Designing a minibinder against the transcriptional regulator BlaI

The target is the transcriptional regulator BlaI from Planctomycetota.

Target sequence: MSEPMPSLGELELEVLRHVWREQPCTERRVWDLVQAERPVARTTVLKTMQRLEEKGLLVREAEAGRGPIRYRAVVEERRVLPALIRRFVERALGGSSAPLAAFLAESDADGLTAKDLEALRAIARKIEGRGKGGA

Starting binder: SREAVRRLIRKVRREGMSSVEALSRLDNIVEREGIPNPEQLRALIELIKSIPDEEAREEMMREFVEALKEASQ

Here is the predicted structure of the unmutated complex.
């Protein structure tokens, strides 16, 4: 079972965007880039990077010497969107088909094909069957 | 709560915000405001529909459907 993507605050995402473009990079470099966009203390950026490391989203590169610590992003930029959507959906369903069923009943399906709607209805029935049967 | 979501959707529609940034902002609003689960799904779908770039919108919709399929397993 893969671990779900943790939530990302606005500064955490901003830091990741810079790391993806600059990695391997120091916290000093990331701070320089962030503060160019808006005022922020260096310690705030450092703590944000430490939190991303604790969440498993950044890793320190193995040090080859006395230079400053350099970081890389564990998650590829292209994989972040699918992971965030998965986290969002799992939370929004909360083990129940009711939220999906409510959406489908409201006919807010513009931009979905008839085939997609049929698939979503089948998913809602599966989730509903699991919840009721598992009680 | 719903007003914060509506403001985000309008901003996304007008400014060409990336899908990742838009979703991250919605996620933060949902957590901060304690938005009920049915409204969370509706908000996500409205966000996807507001993405101006067709390729980004289609990608996001595809990932949404895949996430729902995974949740049914």
């Amino acid at each position: 079972m893969s671990e779900p993507m943790p939530s990302l605050g606005e500064l955490e995402l901003e830091v990741l965007r810079h790391v993806w473009r600059e990695q391997p990079c120091t916290e000093r470099r990331v701070w320089d880039l962030v503060q160019a966009e808006r005022p922020v203390a260096r310690t705030t950026v450092l703590k944000t990077m430490q939190r991303l490391e604790e969440k498993g989203l950044l890793v320190r590169e193995a040090e080859a010497g006395r230079g400053p610590i350099r970081y890389r992003a564990v998650v590829e930029e292209r994989r972040v969107l699918p992971a965030l959507i998965r986290r969002f959906v799992e939370r929004a369903l909360g083990g129940s088909s009711a939220p999906l069923a409510a959406f489908l009943a409201e006919s807010d399906a513009d931009g979905l094909t008839a085939k997609d709607l049929e698939a979503l209805r089948a998913i809602a029935r599966k989730i509903e069957g699991r919840g009721k049967g598992g009680a | 709560s719903r007003e914060a979501v509506r403001r985000l959707i309008r901003k996304v529609r007008r400014e060409g915000m990336s899908s990742v940034e838009a979703l991250s902002r919605l996620d933060n609003i949902v957590e901060r405001e304690g938005i009920p689960n049915p409204e969370q799904l509706r908000a996500l779908i409205e966000l996807i529909k507001s993405i101006p770039d067709e390729e980004a919108r289609e990608e996001m919709m595809r990932e949404f459907v895949e996430a729902l399929k995974e949740a049914s397993q």

All structures and effects on binding described here are computed predictions, not measurements.

1. Serine in place of the binder's Arg42 is predicted to be neutral. Arginine, on helix 3, forms a salt bridge with the target's Glu106, while serine only grazes the target's Phe103. The bridge apparently contributes little, and the starting design remains the parent sequence.

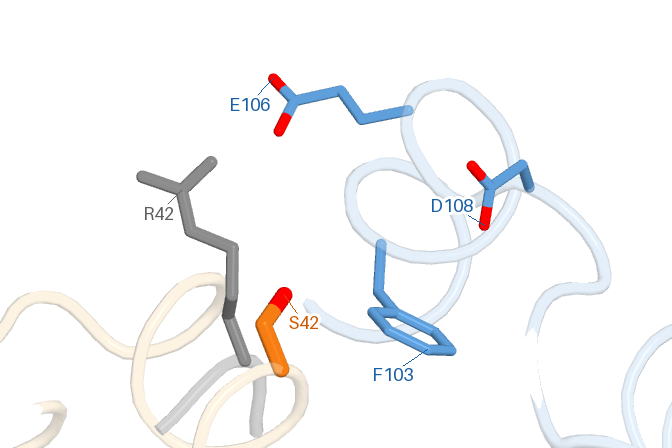
Serine in place of Arg42 near the target's Phe103, Glu106 and Asp108, with the old side chain gray, the new one orange and target residues blue. Each close-up shows one of several predicted models, with close polar atoms joined by dashes; the text goes by what most predictions agree on, which may be fewer bonds.

2. With glutamine in place of Ser19 and histidine in place of Ile45, predicted affinity is higher. Position 19, on helix 2, still rests against the target's Leu81. On helix 3, histidine keeps isoleucine's contact with the target's Phe103 and adds a hydrogen bond to the backbone of Asp110. The binder's Lys49 also gains a salt bridge to the target's Asp108. Neither change can take sole credit, and both enter the parent sequence.

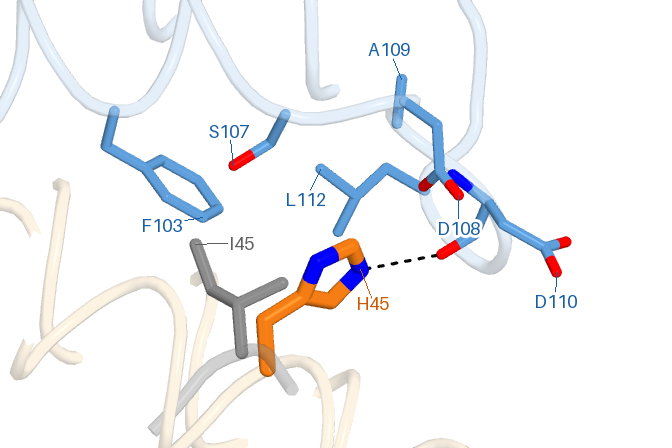
Histidine in place of Ile45, with the target's Phe103, Asp108 and Asp110.

3. Tryptophan in place of Gln40, together with glutamine in place of Glu59, leaves predicted affinity about the same. The large ring on helix 3 touches the target's Arg91 as well as Phe88 and Ala92, but neighboring binder residues lose contact with the target's Pro99 and Ala102, perhaps offsetting the gain. Position 59, on helix 4, makes no lasting contact either way. Neither change is kept.

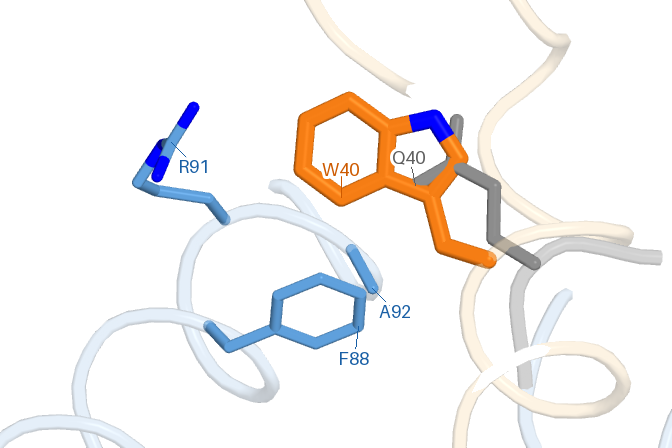
Tryptophan in place of Gln40, with the target's Phe88, Arg91 and Ala92.

4. Leucine in place of Val20, on helix 2, comes out level in the prediction. The longer side chain trades the target's Glu77 and Leu81 for Trp20 and Val80 while retaining Leu84. This looks like an even exchange, and valine stays.

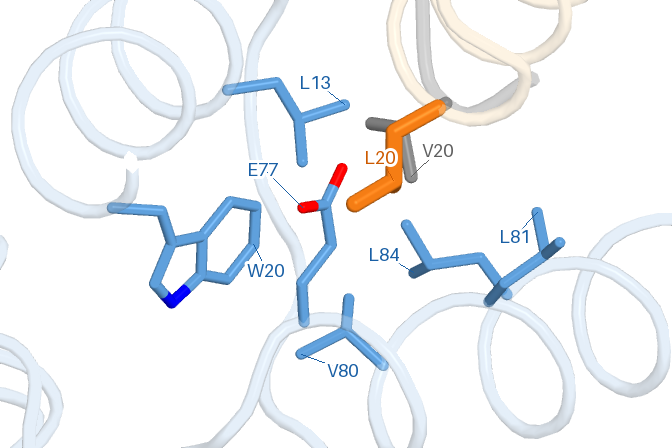
Leucine in place of Val20, among the target's Trp20, Glu77, Val80, Leu81 and Leu84.

5. A design with alanine in place of Phe64 and phenylalanine in place of Lys69 is predicted to bind far more weakly, and is dropped. In the parent's helix 4, Phe64 lies against the target's Val89 and Phe103, while Lys69 pairs with the target's Asp116 and touches Ile123. The variant cannot be placed reliably, so its contacts are unknown. Losing the aromatic packing, the salt bridge or both could be responsible.

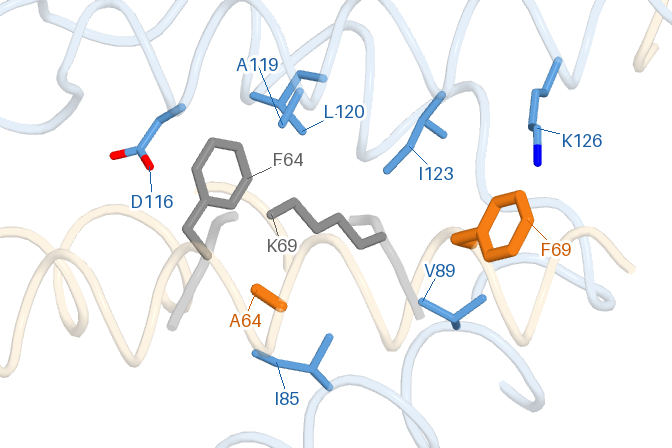
Alanine in place of Phe64 and phenylalanine in place of Lys69, with the target's Val89, Asp116 and Ile123.

6. Leucine in place of Glu63, on helix 4, is predicted to be neutral. It keeps the contacts with the target's Pro82 and Ile85 and adds Leu81. A nonpolar side chain seems suited to this patch, but the parent sequence stands.

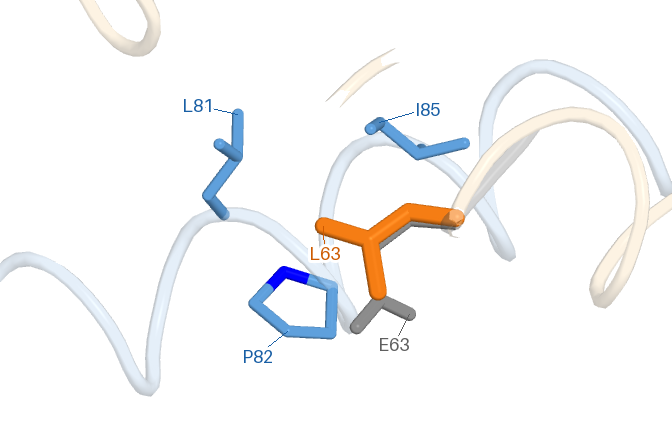
Leucine in place of Glu63, beside the target's Leu81, Pro82 and Ile85.

7. Alanine in place of Ser72 makes little difference to computed affinity. At the end of helix 4, serine only brushes the target's Leu93, Leu100, Ile123 and Ile127. Alanine hydrogen-bonds through its backbone to the target's Ser97, without evident benefit, and is not kept.

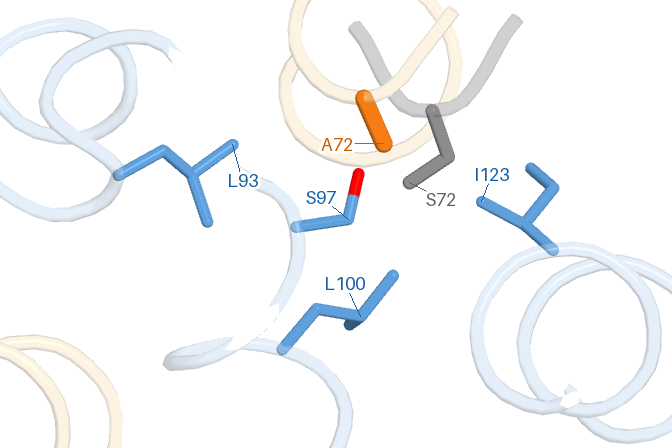
Alanine in place of Ser72, with the target's Leu93, Ser97, Leu100 and Ile123.

8. Tyrosine in place of Val20 and tryptophan in place of Pro38 together come out about even in the prediction. Tyrosine reaches the target's Arg17 and Trp20 and hydrogen-bonds to the backbone of Leu13. Tryptophan, on helix 3, adds contact with the target's Glu106, while the binder's Leu23 loses the target's Phe88. Broader contact need not raise predicted affinity, and both changes are set aside.

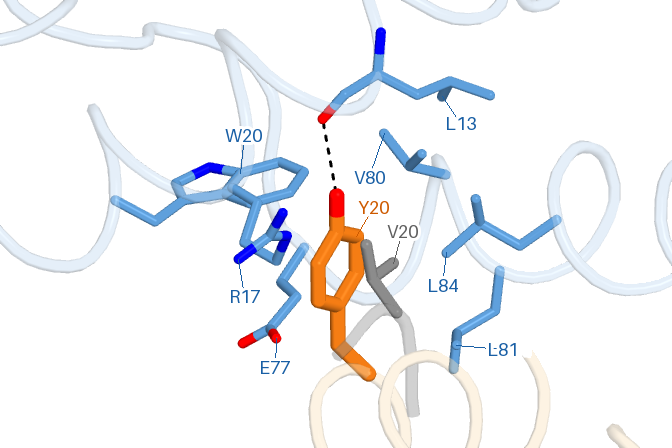
Tyrosine in place of Val20, with the target's Leu13, Arg17 and Trp20.

9. Valine in place of Ser24 is computed to be favorable. Serine has no consistent partner from this spot on helix 2, whereas valine nestles against the target's Leu8, Glu10 and Leu13. Its branched, nonpolar side chain probably covers hydrophobic surface that serine leaves unused. Val24 joins the parent sequence.

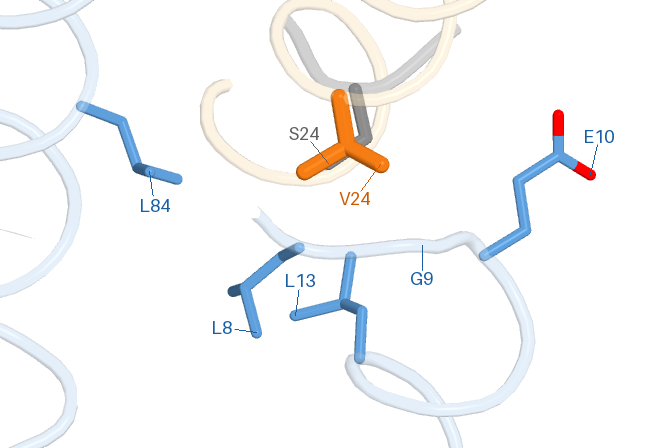
Valine in place of Ser24, with the target's Leu8, Glu10 and Leu13.

10. With leucine in place of Asp27, on helix 2, predicted affinity is lower. Both side chains touch the target's Phe88, but only aspartate can form the salt bridge to Arg91. That loss is a likely cause, although the binder's Leu23 and Ala67 also give up contacts. Aspartate stays.

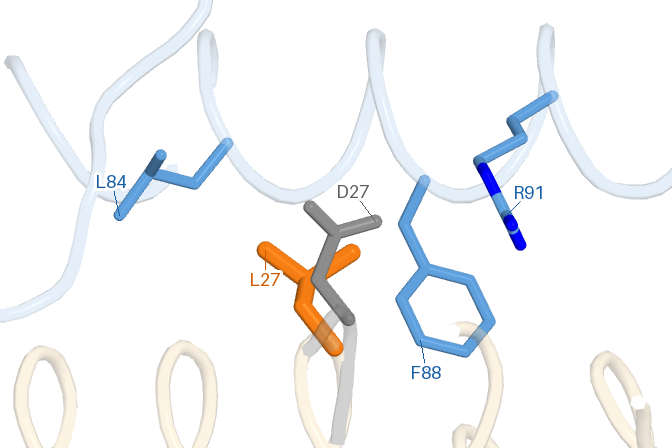
Leucine in place of Asp27, near the target's Phe88 and Arg91.

11. Leucine in place of Glu70, on helix 4, is predicted to be neutral. The salt bridge to the target's Arg86 disappears, and leucine finds no stable contact. Unlike the charge pair in step 10, this one appears dispensable. The parent sequence is unchanged.

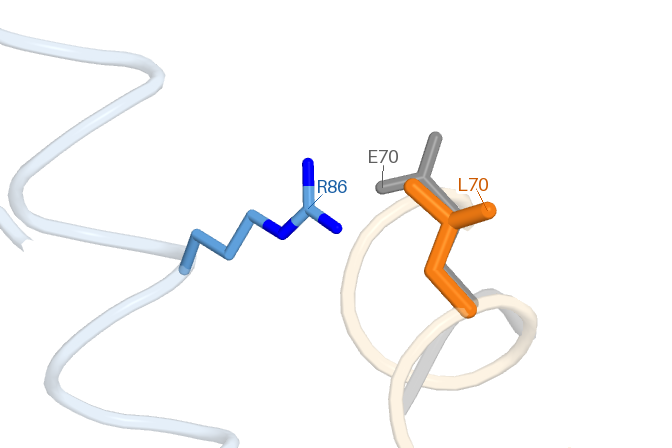
Leucine in place of Glu70, with the target's Arg86.

12. Leucine in place of both Val20 and Glu63 comes out ahead in the prediction. The binder's Leu20 adds the target's Trp20 and Val80 to existing contacts with Leu13 and Leu81, and the binder's Leu63 again reaches the target's Leu81. Each change is neutral alone in steps 4 and 6, so small gains may be adding up, or the newer Val24 may help them fit. Both are carried forward.

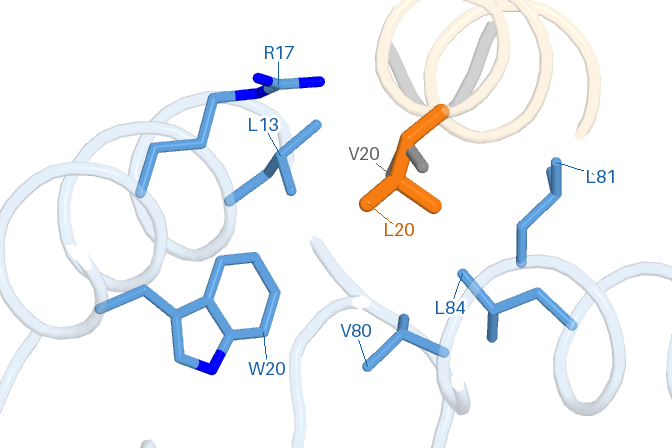
Leucine in place of Val20, with the target's Leu13, Trp20, Val80 and Leu81.

13. Tyrosine in place of Leu20, with tryptophan in place of Phe64, is predicted to be strongly deleterious. Tyrosine retains leucine's contacts and adds the target's Arg17 and Glu77. Tryptophan keeps the target's Phe103 but leaves Val89 for Leu112. Since tyrosine is tolerated in step 8, suspicion falls on the bulkier ring at position 64, though no variant isolates it. Both changes are dropped.

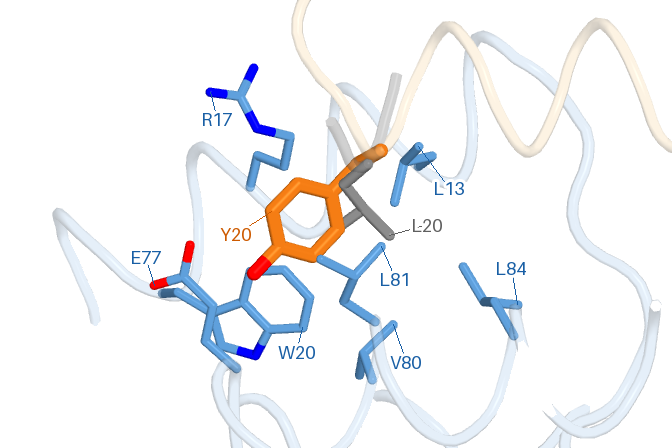
Tyrosine in place of Leu20, with the target's Leu13, Arg17, Trp20 and Glu77.

14. Methionine in place of Ser72 leaves predicted affinity essentially unchanged. It makes fuller contact than serine with the target's Leu93, Ile123 and Ile127 and reaches Ser97, while the binder's Ala71 loses the target's Glu90. The contacts do not clearly explain the lack of gain, and serine stays.

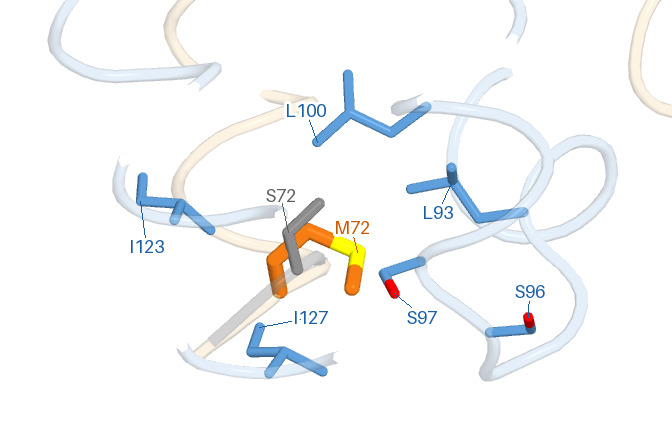
Methionine in place of Ser72, with the target's Leu93, Ser97, Ile123 and Ile127.

15. Glutamate in place of Arg42 and phenylalanine in place of Met60 are together computed to be neutral. The salt bridge to the target's Glu106 is lost, while the binder's His45 gains a hydrogen bond to the target's Ser107. On helix 4, phenylalanine meets the target's Ile85 just as methionine does. Neither change is adopted.

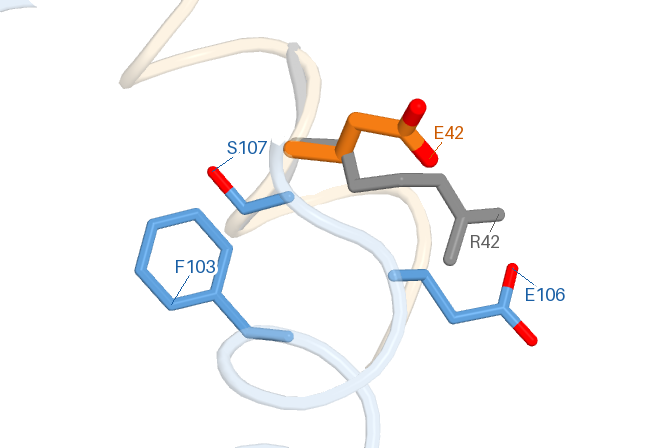
Glutamate in place of Arg42, near the target's Phe103, Glu106 and Ser107.

16. Glutamate in place of both Pro38 and Arg42 roughly ties with the parent sequence in the prediction. Packing against the target's Pro99 and Ala102 and the bridge to Glu106 give way to glancing contacts, and the binder's Leu41 gains the target's Val89. Both changed positions appear tolerant, and the parent sequence is retained.

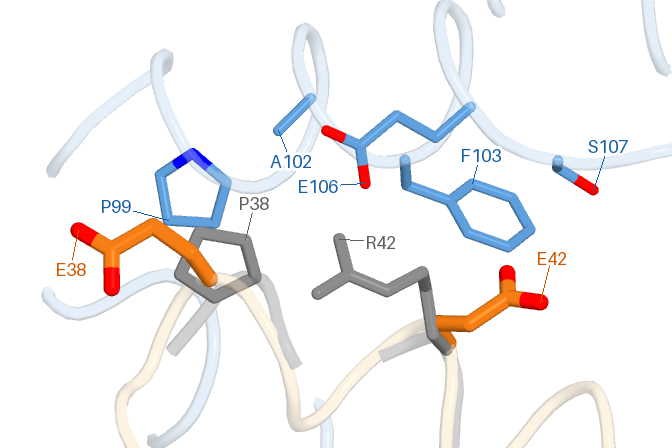
Glutamate in place of Pro38 and Arg42, with the target's Pro99, Ala102 and Glu106.

The best design is the one from step 12, carrying Gln19, Leu20, Val24, His45 and Leu63. It is predicted to bind far more tightly than the starting binder, with a confidently modelled interface.

Final binder: SREAVRRLIRKVRREGMSQLEALVRLDNIVEREGIPNPEQLRALHELIKSIPDEEAREEMMRLFVEALKEASQ

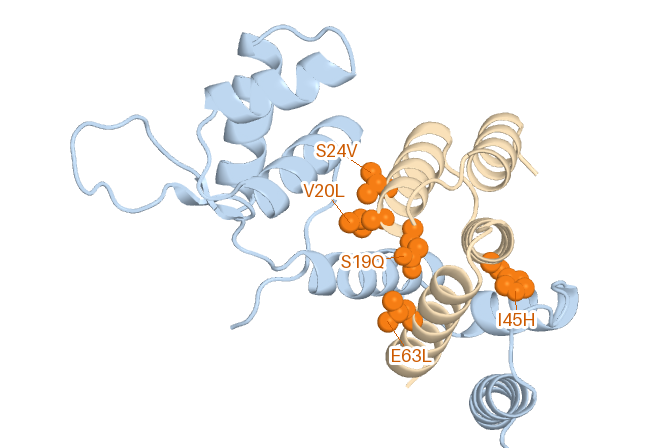
The final complex, with the target pale blue, the binder pale orange and side chains that differ from the start as orange spheres.

The predictions favor medium-sized nonpolar side chains against the target's hydrophobic patches: valine at binder position 24 for Leu8 and Leu13, and leucines together at 20 and 63 around Leu81. They also favor aspartate at 27, opposite the target's Arg91, and glutamine at 19 combined with histidine at 45, which reaches the target's backbone. Phenylalanine at 64, against the target's Val89 and Phe103, looks worth preserving: both large predicted losses involve replacing it, though always alongside another change.

The changes to avoid, on these predictions, are a nonpolar residue at 27 and probably a much smaller or larger one at 64. Extra bulk at 38, 40, 60 or 72 brings no computed benefit in the designs tried, and the salt bridges from 42 and 70 appear optional.